The binder covers a mostly helical surface of its target, a bacterial DUF2299 domain-containing protein. Tyrosines and phenylalanines lie along this surface around a glycine, with lysines and a few acidic residues among them.

Target sequence: MSKSITEEMVKDVIKEWARNKAENGEIIFDETFCGGKFVRYKTDKMTLLIPDNIEGKLSGWKRPDHYAYEIECNQTILNLMLTFSYTNISDETKKICEKLWNNFKMMPKMDTENSGDNYFRLCIYDANIKEYNEKEIYEAMDKLFYQMKGYEEFICYKLQKGKI

Our starting minibinder, 71 residues long: MTEIEKAQAKEIDENHYLLRFLIDNRLPDDEEAKEKLKALLKMVGVMPQAELIEIQKAFLDELDDQIEAQQ

Predicted complex (target, then binder):
């Protein structure tokens, strides 16, 4: 009860953080992609690697998106995750996801939503927030974003060099 | 700022993210690499962007080769 109210307030702050990042051109933020406890965003680089569904087919999120950077808060822990949805994924895009999985995974390959729709997380970063205030949340999100951006750049670098 | 200068600034930021990632996750005890990264960060806005990018790329290749040699 009180946890849900607190987490909803944090979600609103994270949404504002995401709007600011999108205004600066750092992420792609479609607020309709947020659902449940998650704030979701995309980047231009990762979207080139994992493009949207072809011909109107819908992923596990009931959207054309096959990946998302997902943010959620569980009590005092903010998580930033890179998650794929294999539902209705094309063979070409699936090859790319499997390549990323085989070379960069930080998580076991398993359906993280327990839905049978083959969600899995390539990596996860977390940060502890001690108090629910805007400054602490923004600082934590900036830290997580910085870490995940490094991971994304590493993926792109290895792919460009042909080392995977 | 020209479109070329904007693209170079973005590349400098991306290279910095990548260099930091490699050092933090694969070379956490390499204090020389950490100091070099700090020195390059101080050159943002001081050194011509194209020159800084070339140095970043050379540093990246050196770190990547070092990491592969550890296998």
């Amino acid at each position: 009860m009180s946890k849900s109210i607190t987490e909803e307030m944090v979600k609103d702050v994270i949404k504002e953080w995401a709007r600011n990042k999108a205004e600066n051109g750092e992420i792609i933020f479609d607020e309709t992609f947020c659902g449940g406890k998650f704030v979701r965003y995309k980047t231009d680089k990762m979207t080139l690697l994992i493009p949207d569904n072809i011909e109107g087919k819908l992923s596990g999120w009931k959207r054309p998106d096959h990946y998302a950077y997902e943010i959620e808060c569980n009590q005092t822990i903010l998580n930033l995750m890179l998650t794929f949805s294999y539902t209705n994924i094309s063979d070409e895009t699936k090859k790319i996801c499997e390549k990323l999985w085989n070379n960069f995974k930080m998580m076991p390959k398993m359906d993280t939503e327990n839905s049978g729709d083959n969600y899995f997380r390539l990596c996860i970063y977390d940060a502890n927030i001690k108090e629910y205030n805007e400054k602490e949340i923004y600082e934590a999100m900036d830290k997580l974003f910085y870490q995940m951006k490094g991971y994304e750049e590493f993926i792109c670098y290895k792919l460009q060099k042909g080392k995977i | 700022m020209t479109e070329i200068e904007k693209a170079q600034a973005k590349e400098i930021d991306e290279n910095h993210y990548l260099l930091r990632f490699l050092i933090d996750n694969r070379l956490p005890d390499d204090e020389e690499a950490k100091e070099k990264l700090k020195a390059l960060l101080k050159m943002v806005g001081v050194m011509p962007q194209a020159e800084l990018i070339e140095i970043q790329k050379a540093f990246l290749d050196e770190l990547d080769d070092q990491i592969e040699a550890q296998q």

Every structure and every effect on binding that we discuss is computed, and none is measured.

## Positions 16 and 17

Does a design with H to W at position 16 and Y to D at position 17 retain less affinity than the start, our first reference? Yes, it is predicted to retain less.

In the reference, both residues lie on the binder's first helix against the target's Y146. H16 hydrogen-bonds to it, while Y17 also reaches the target's K149. The mutant has no reliably modelled placement. Losing the tyrosine ring may matter, but we cannot separate the two mutations.

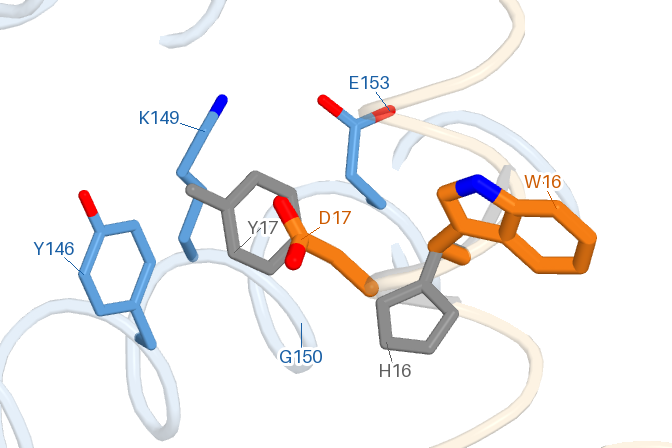
H to W at position 16 and Y to D at position 17, with old side chains gray, new ones orange, and target Y146, K149, G150 and E153 blue. Each close-up shows one of several predicted models, with close polar atoms joined by dashes; some don't hold up in repeat predictions, and the text doesn't count them.

## Positions 16 and 26

How would you classify H to D at position 16 with R to F at position 26: affinity-enhancing, affinity-reducing or neutral? Enhancing, by prediction, and this design becomes the reference.

On the first helix, R26 only grazes the target's F154, whereas F26 packs against it. D16 gives up the histidine's contacts with target Y146. Elsewhere, binder E14 gains packing on target K45, binder R20 loses its hydrogen bond to Y146, and binder L60 eases off target Y157. The new pairing of aromatic rings plausibly outweighs these losses, though neither mutation is tested alone.

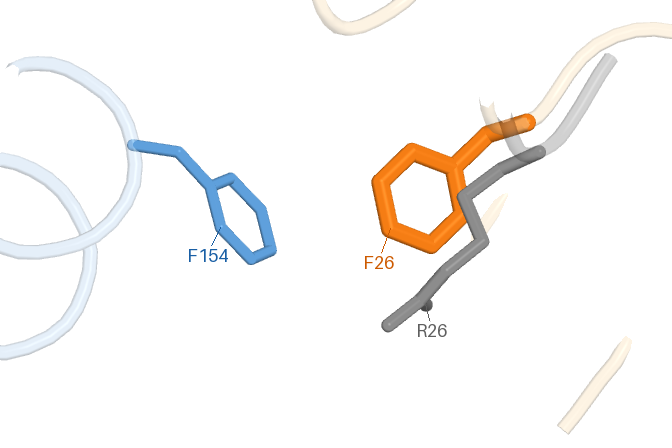
R to F at position 26, beside target F154.

## Positions 26 and 64

What is your view: do F to G at position 26 and D to E at position 64 make the binder stick better? No, predicted binding is far worse.

Glycine removes the ring that meets target F154 and tends to loosen a helix. On the third helix, D64 rests on target Y157 and forms salt bridges with K158, K161 and K163. Glutamate keeps the charge but lengthens the reach. Either change could hurt, and the modelled complex is too uncertain to say which.

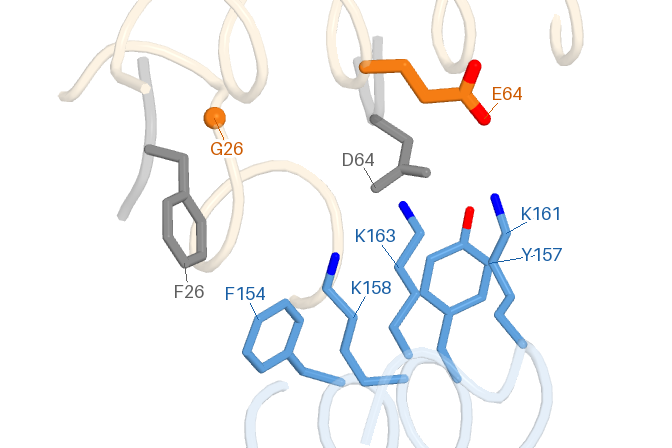
F to G at position 26 and D to E at position 64, overlaid on the reference pose near target F154, Y157, K158, K161 and K163.

## Positions 21 and 60

Is affinity lower with F to W at position 21 and L to A at position 60? Yes, it is computed to be much lower.

The binder's F21, on the first helix, lies over target G150, Y151 and F154, while L60, on the third, hardly reaches Y157. Glycine leaves a hollow that can seat a phenyl ring, and tryptophan may be too bulky for it. That remains an inference, since two residues change and no dependable pose emerges.

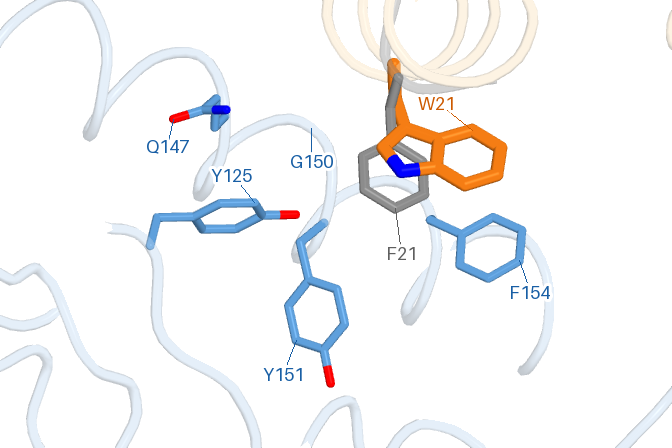
F to W at position 21, overlaid on the reference pose near target G150, Y151 and F154.

## Position 21

Does F to L at position 21, alone, count as enhancing, reducing or neutral? Strongly reducing, the prediction says.

Leucine is still hydrophobic, yet the binder no longer docks convincingly. This time the mutation is isolated, suggesting that the patch at target G150, Y151 and F154 needs phenylalanine's broad, flat face.

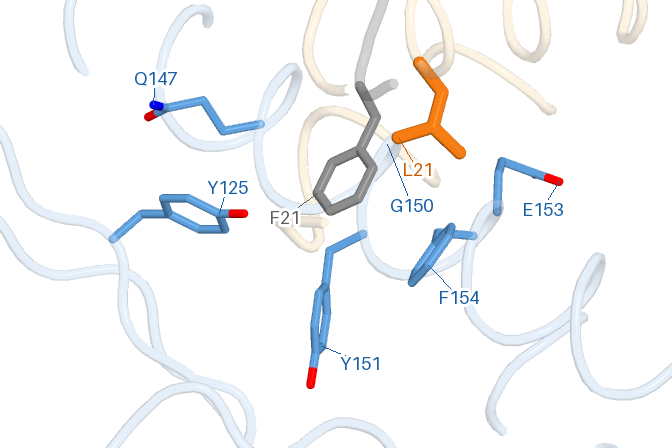
F to L at position 21, overlaid on the reference pose near target G150, Y151 and F154.

## Positions 17 and 60

Would you expect Y to Q at position 17 and L to F at position 60 to improve the grip? No, modelled binding gets worse.

Binder Q17 still touches target Y146 and K149, perhaps less effectively than a ring does. F60, despite its size, finds no lasting contact where leucine brushes target Y157. Binder E14 also loses its packing on target K45.

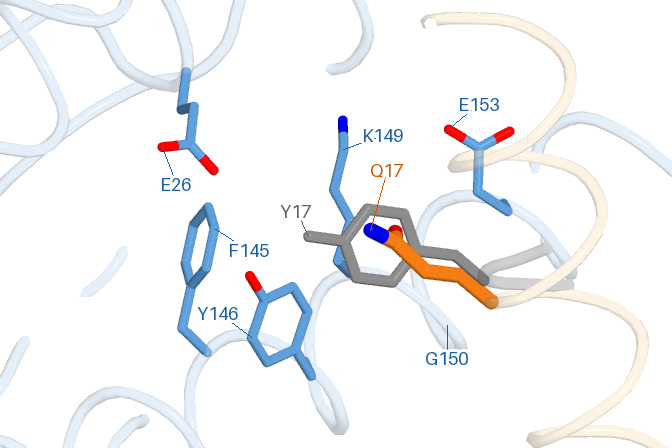
Y to Q at position 17, with target residues including Y146 and K149.

## Position 18

Does L to W at position 18 leave less affinity than the reference has? Yes, far less is predicted.

From the first helix, L18 nestles among target E153, F154 and Y157. With tryptophan there, the binder's placement becomes uncertain, probably because the double ring crowds a space that leucine already fills.

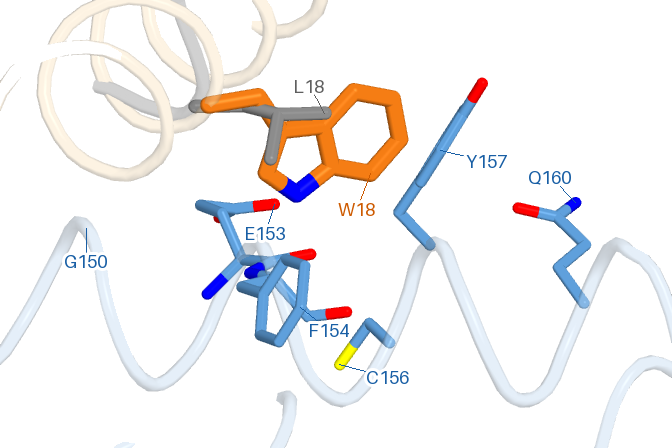
L to W at position 18, overlaid on the reference pose near target E153, F154 and Y157.

## Positions 21 and 22

Where do F to P at position 21 and L to V at position 22 belong: enhancing, reducing or neutral? Reducing, with a large computed loss.

The reference's F21 covers target G150, Y151 and F154, and L22 adds to the contact with F154. Proline removes the ring and disrupts helical hydrogen bonding, while valine is shorter than leucine and less suited to helices. Both may contribute, but we have no trustworthy complex to inspect.

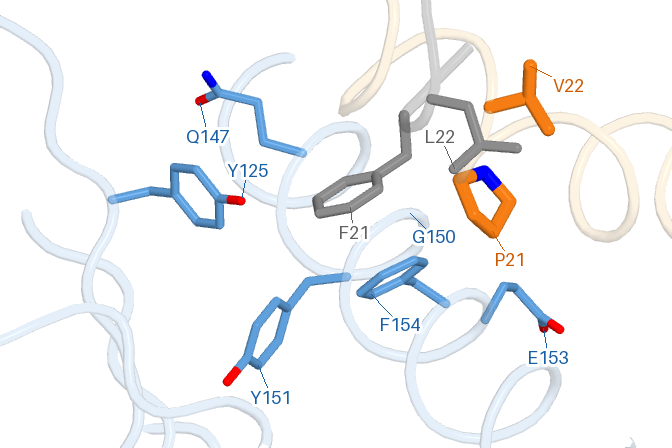
F to P at position 21 and L to V at position 22, overlaid on the reference pose near target G150, Y151 and F154.

## Positions 22 and 60

What do you think: does the binder stick better with L to M at position 22 and L to A at position 60? Yes, predicted binding improves, and both mutations enter the reference.

M22 keeps leucine's contact with target F154, and A60 now sits against Y157, which the larger leucine only skims. Binder F26 gains contact with target M107, and binder D61 gains a hydrogen bond to Y157. Perhaps alanine lets the third helix approach while flexible methionine adapts, but the credit belongs to the pair.

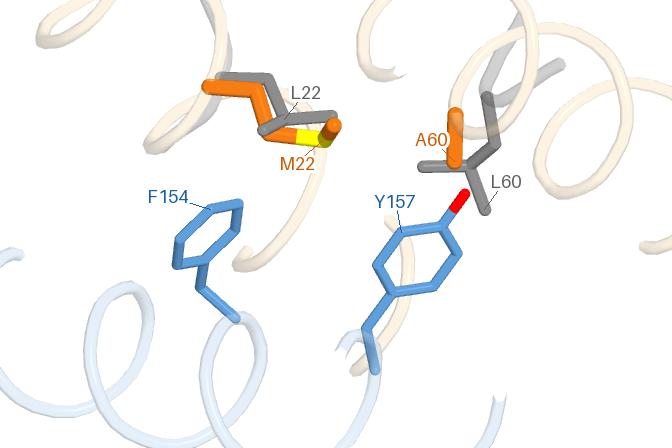
L to M at position 22 and L to A at position 60, beside target F154 and Y157.

## Position 41

Does the design with L to E at position 41 retain less affinity? No, it is predicted to hold much more, and it becomes the reference.

This position is on the binder's second helix, and neither side chain makes steady contact with the target, so contacts do not explain the gain. Glutamate might favor the binder's fold or complement the target's lysines from a distance, but both ideas are conjecture.

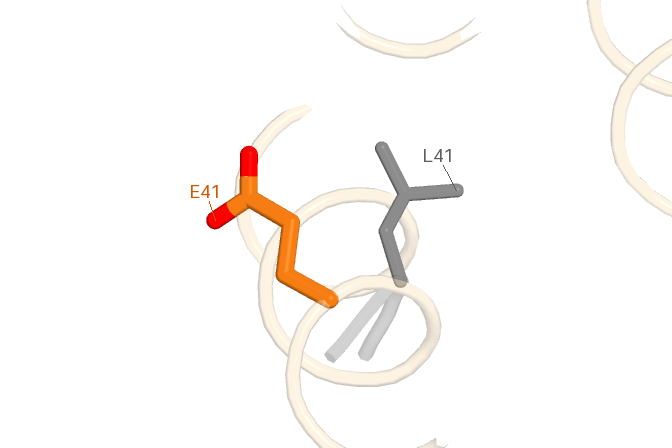
L to E at position 41, with the old binder overlaid on the new pose and no target residue near enough to draw.

## Positions 14 and 18

Would you call E to H at position 14 with L to I at position 18 enhancing, reducing or neutral? Sharply reducing, by prediction.

E14, on the first helix, forms a salt bridge with target K45 and leans on E153 despite their like charges. Histidine lacks the negative charge for that bridge. Isoleucine branches closer to the backbone than L18 and may fit poorly among target E153, F154 and Y157. Without a credible pose, the blame stays undivided.

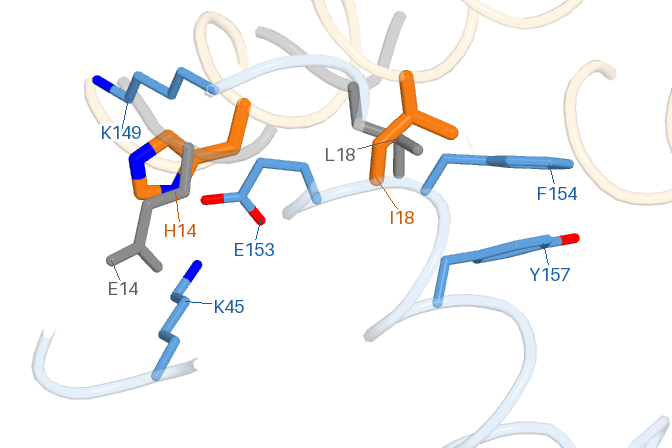
E to H at position 14 and L to I at position 18, near target K45, E153, F154 and Y157.

## Position 16

In your judgment, does D to I at position 16 help the binder stick? No, computed binding stays roughly where it is, and the reference keeps aspartate.

D16 scarcely meets target Y146, and I16 has no consistent partner. When such different side chains perform alike, the position probably contributes little in this design.

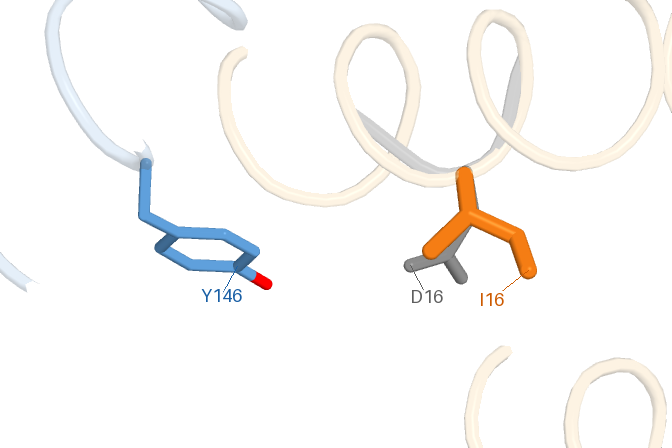
D to I at position 16, near target Y146.

## Positions 17 and 22

Is less affinity retained with Y to S at position 17 and M to S at position 22? Yes, the predicted affinity falls.

Binder S17 keeps contact with target K149 but loses Y146, and S22 only brushes F154, where methionine packs. The small, polar serines seem unable to cover these aromatic surfaces, though their separate costs are unknown.

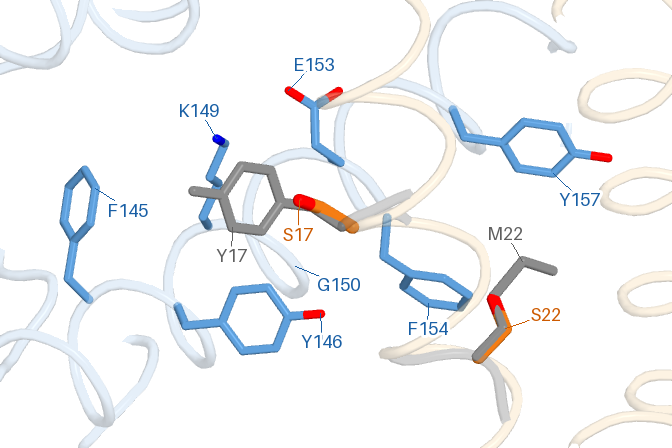
Y to S at position 17 and M to S at position 22, near target Y146, K149 and F154.

## Position 14, proline

Which class fits E to P at position 14: enhancing, reducing or neutral? Reducing, and the predicted drop is steep.

Proline cannot replace glutamate's salt bridge to target K45, and it may also distort the first helix. The binder finds no well-defined position on the target.

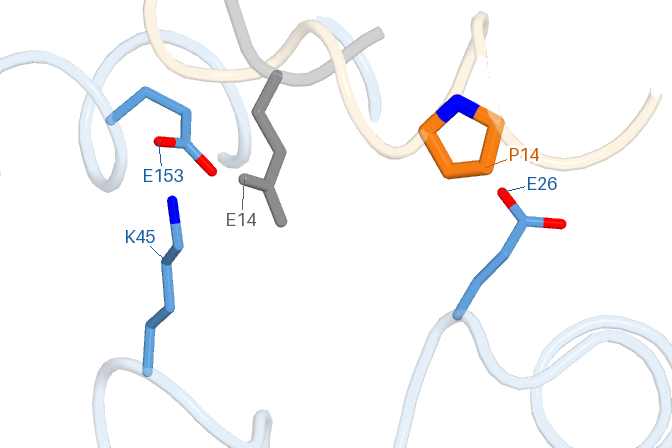
E to P at position 14, overlaid on the reference pose near target K45 and E153.

## Positions 14 and 68

Would you say that E to K at position 14 and E to I at position 68 tighten binding? No, it is expected to be much weaker.

Both mutations remove an acid from a salt bridge: binder E14 pairs with target K45, and E68, on the third helix, with K158. Lysine might attract target E153, but it could also repel K45. The modelled arrangement is too doubtful to show either.

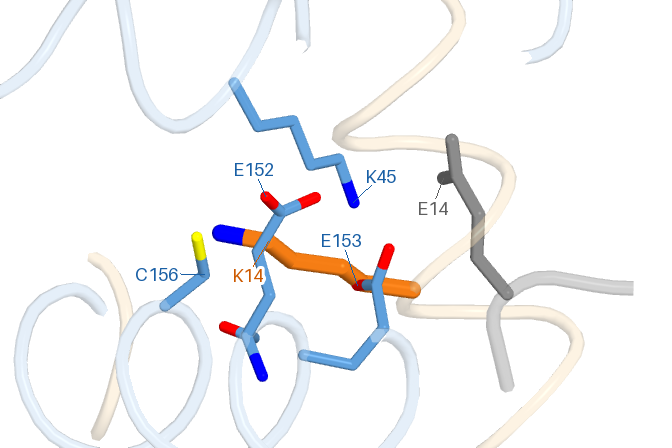
E to K at position 14, overlaid on the reference pose near target K45, E152 and E153.

## Position 14, valine

Does E to V at position 14 leave the binder with less affinity? Yes, far less in the prediction.

Valine removes the like-charge pairing with target E153, but also the bridge to K45, and no reliable complex results. Histidine, proline, lysine and valine all lack the negative charge, so losing that bridge is a plausible common cause.

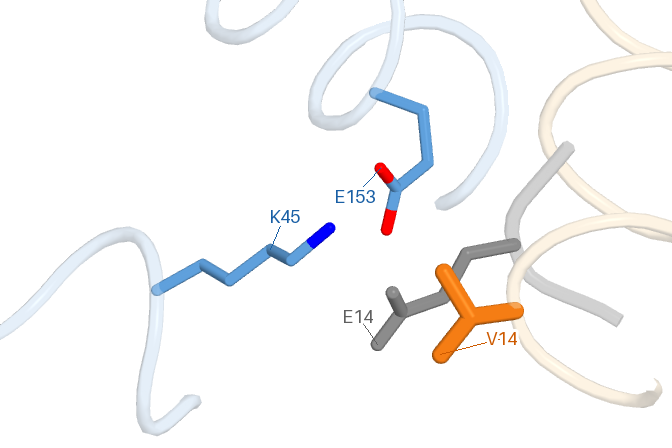
E to V at position 14, overlaid on the reference pose near target K45 and E153.

## What the predictions favor

The best design carries H to D at position 16, L to M at position 22, R to F at position 26, L to E at position 41 and L to A at position 60. Its predicted binding is far better than the start's, and its interface is modelled with confidence.

Its sequence: MTEIEKAQAKEIDENDYLLRFMIDNFLPDDEEAKEKLKALEKMVGVMPQAELIEIQKAFADELDDQIEAQQ

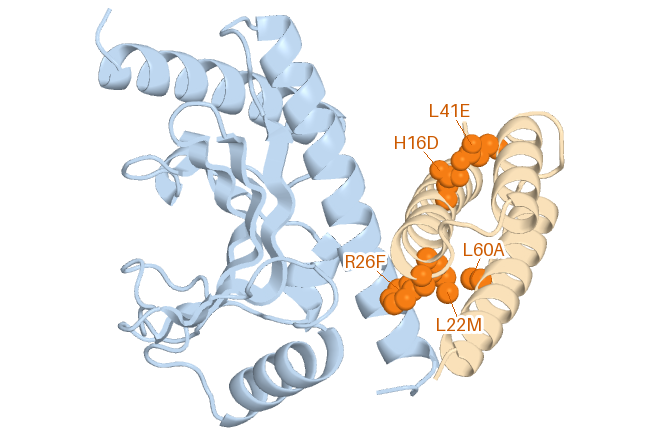
The whole final complex, with the target pale blue, the binder pale orange, and side chains that differ from the start as orange spheres.

The predictions favor a closely fitted hydrophobic face on the binder's first helix. F21 lies over target G150, Y151 and F154, with L18 alongside, M22 and F26 around F154, and Y17 on Y146 and K149. On the third helix, small A60, in company with M22, suits target Y157.

Around this core, they favor acids facing the target's lysines: binder E14 with K45, D61 with K161, D64 with K158 and K163, and E68 with K158. Of these, the evidence is strongest for E14. Binder R20 adds a hydrogen bond to target Y146, position 16 accepts aspartate or isoleucine, and glutamate is strongly preferred to leucine at 41, away from the interface.

They argue against removing the acid at binder position 14, crowding position 18, replacing the phenylalanine at 21, or trimming 17, 22 and 26 to small side chains, although those last three are shortened only in paired mutations.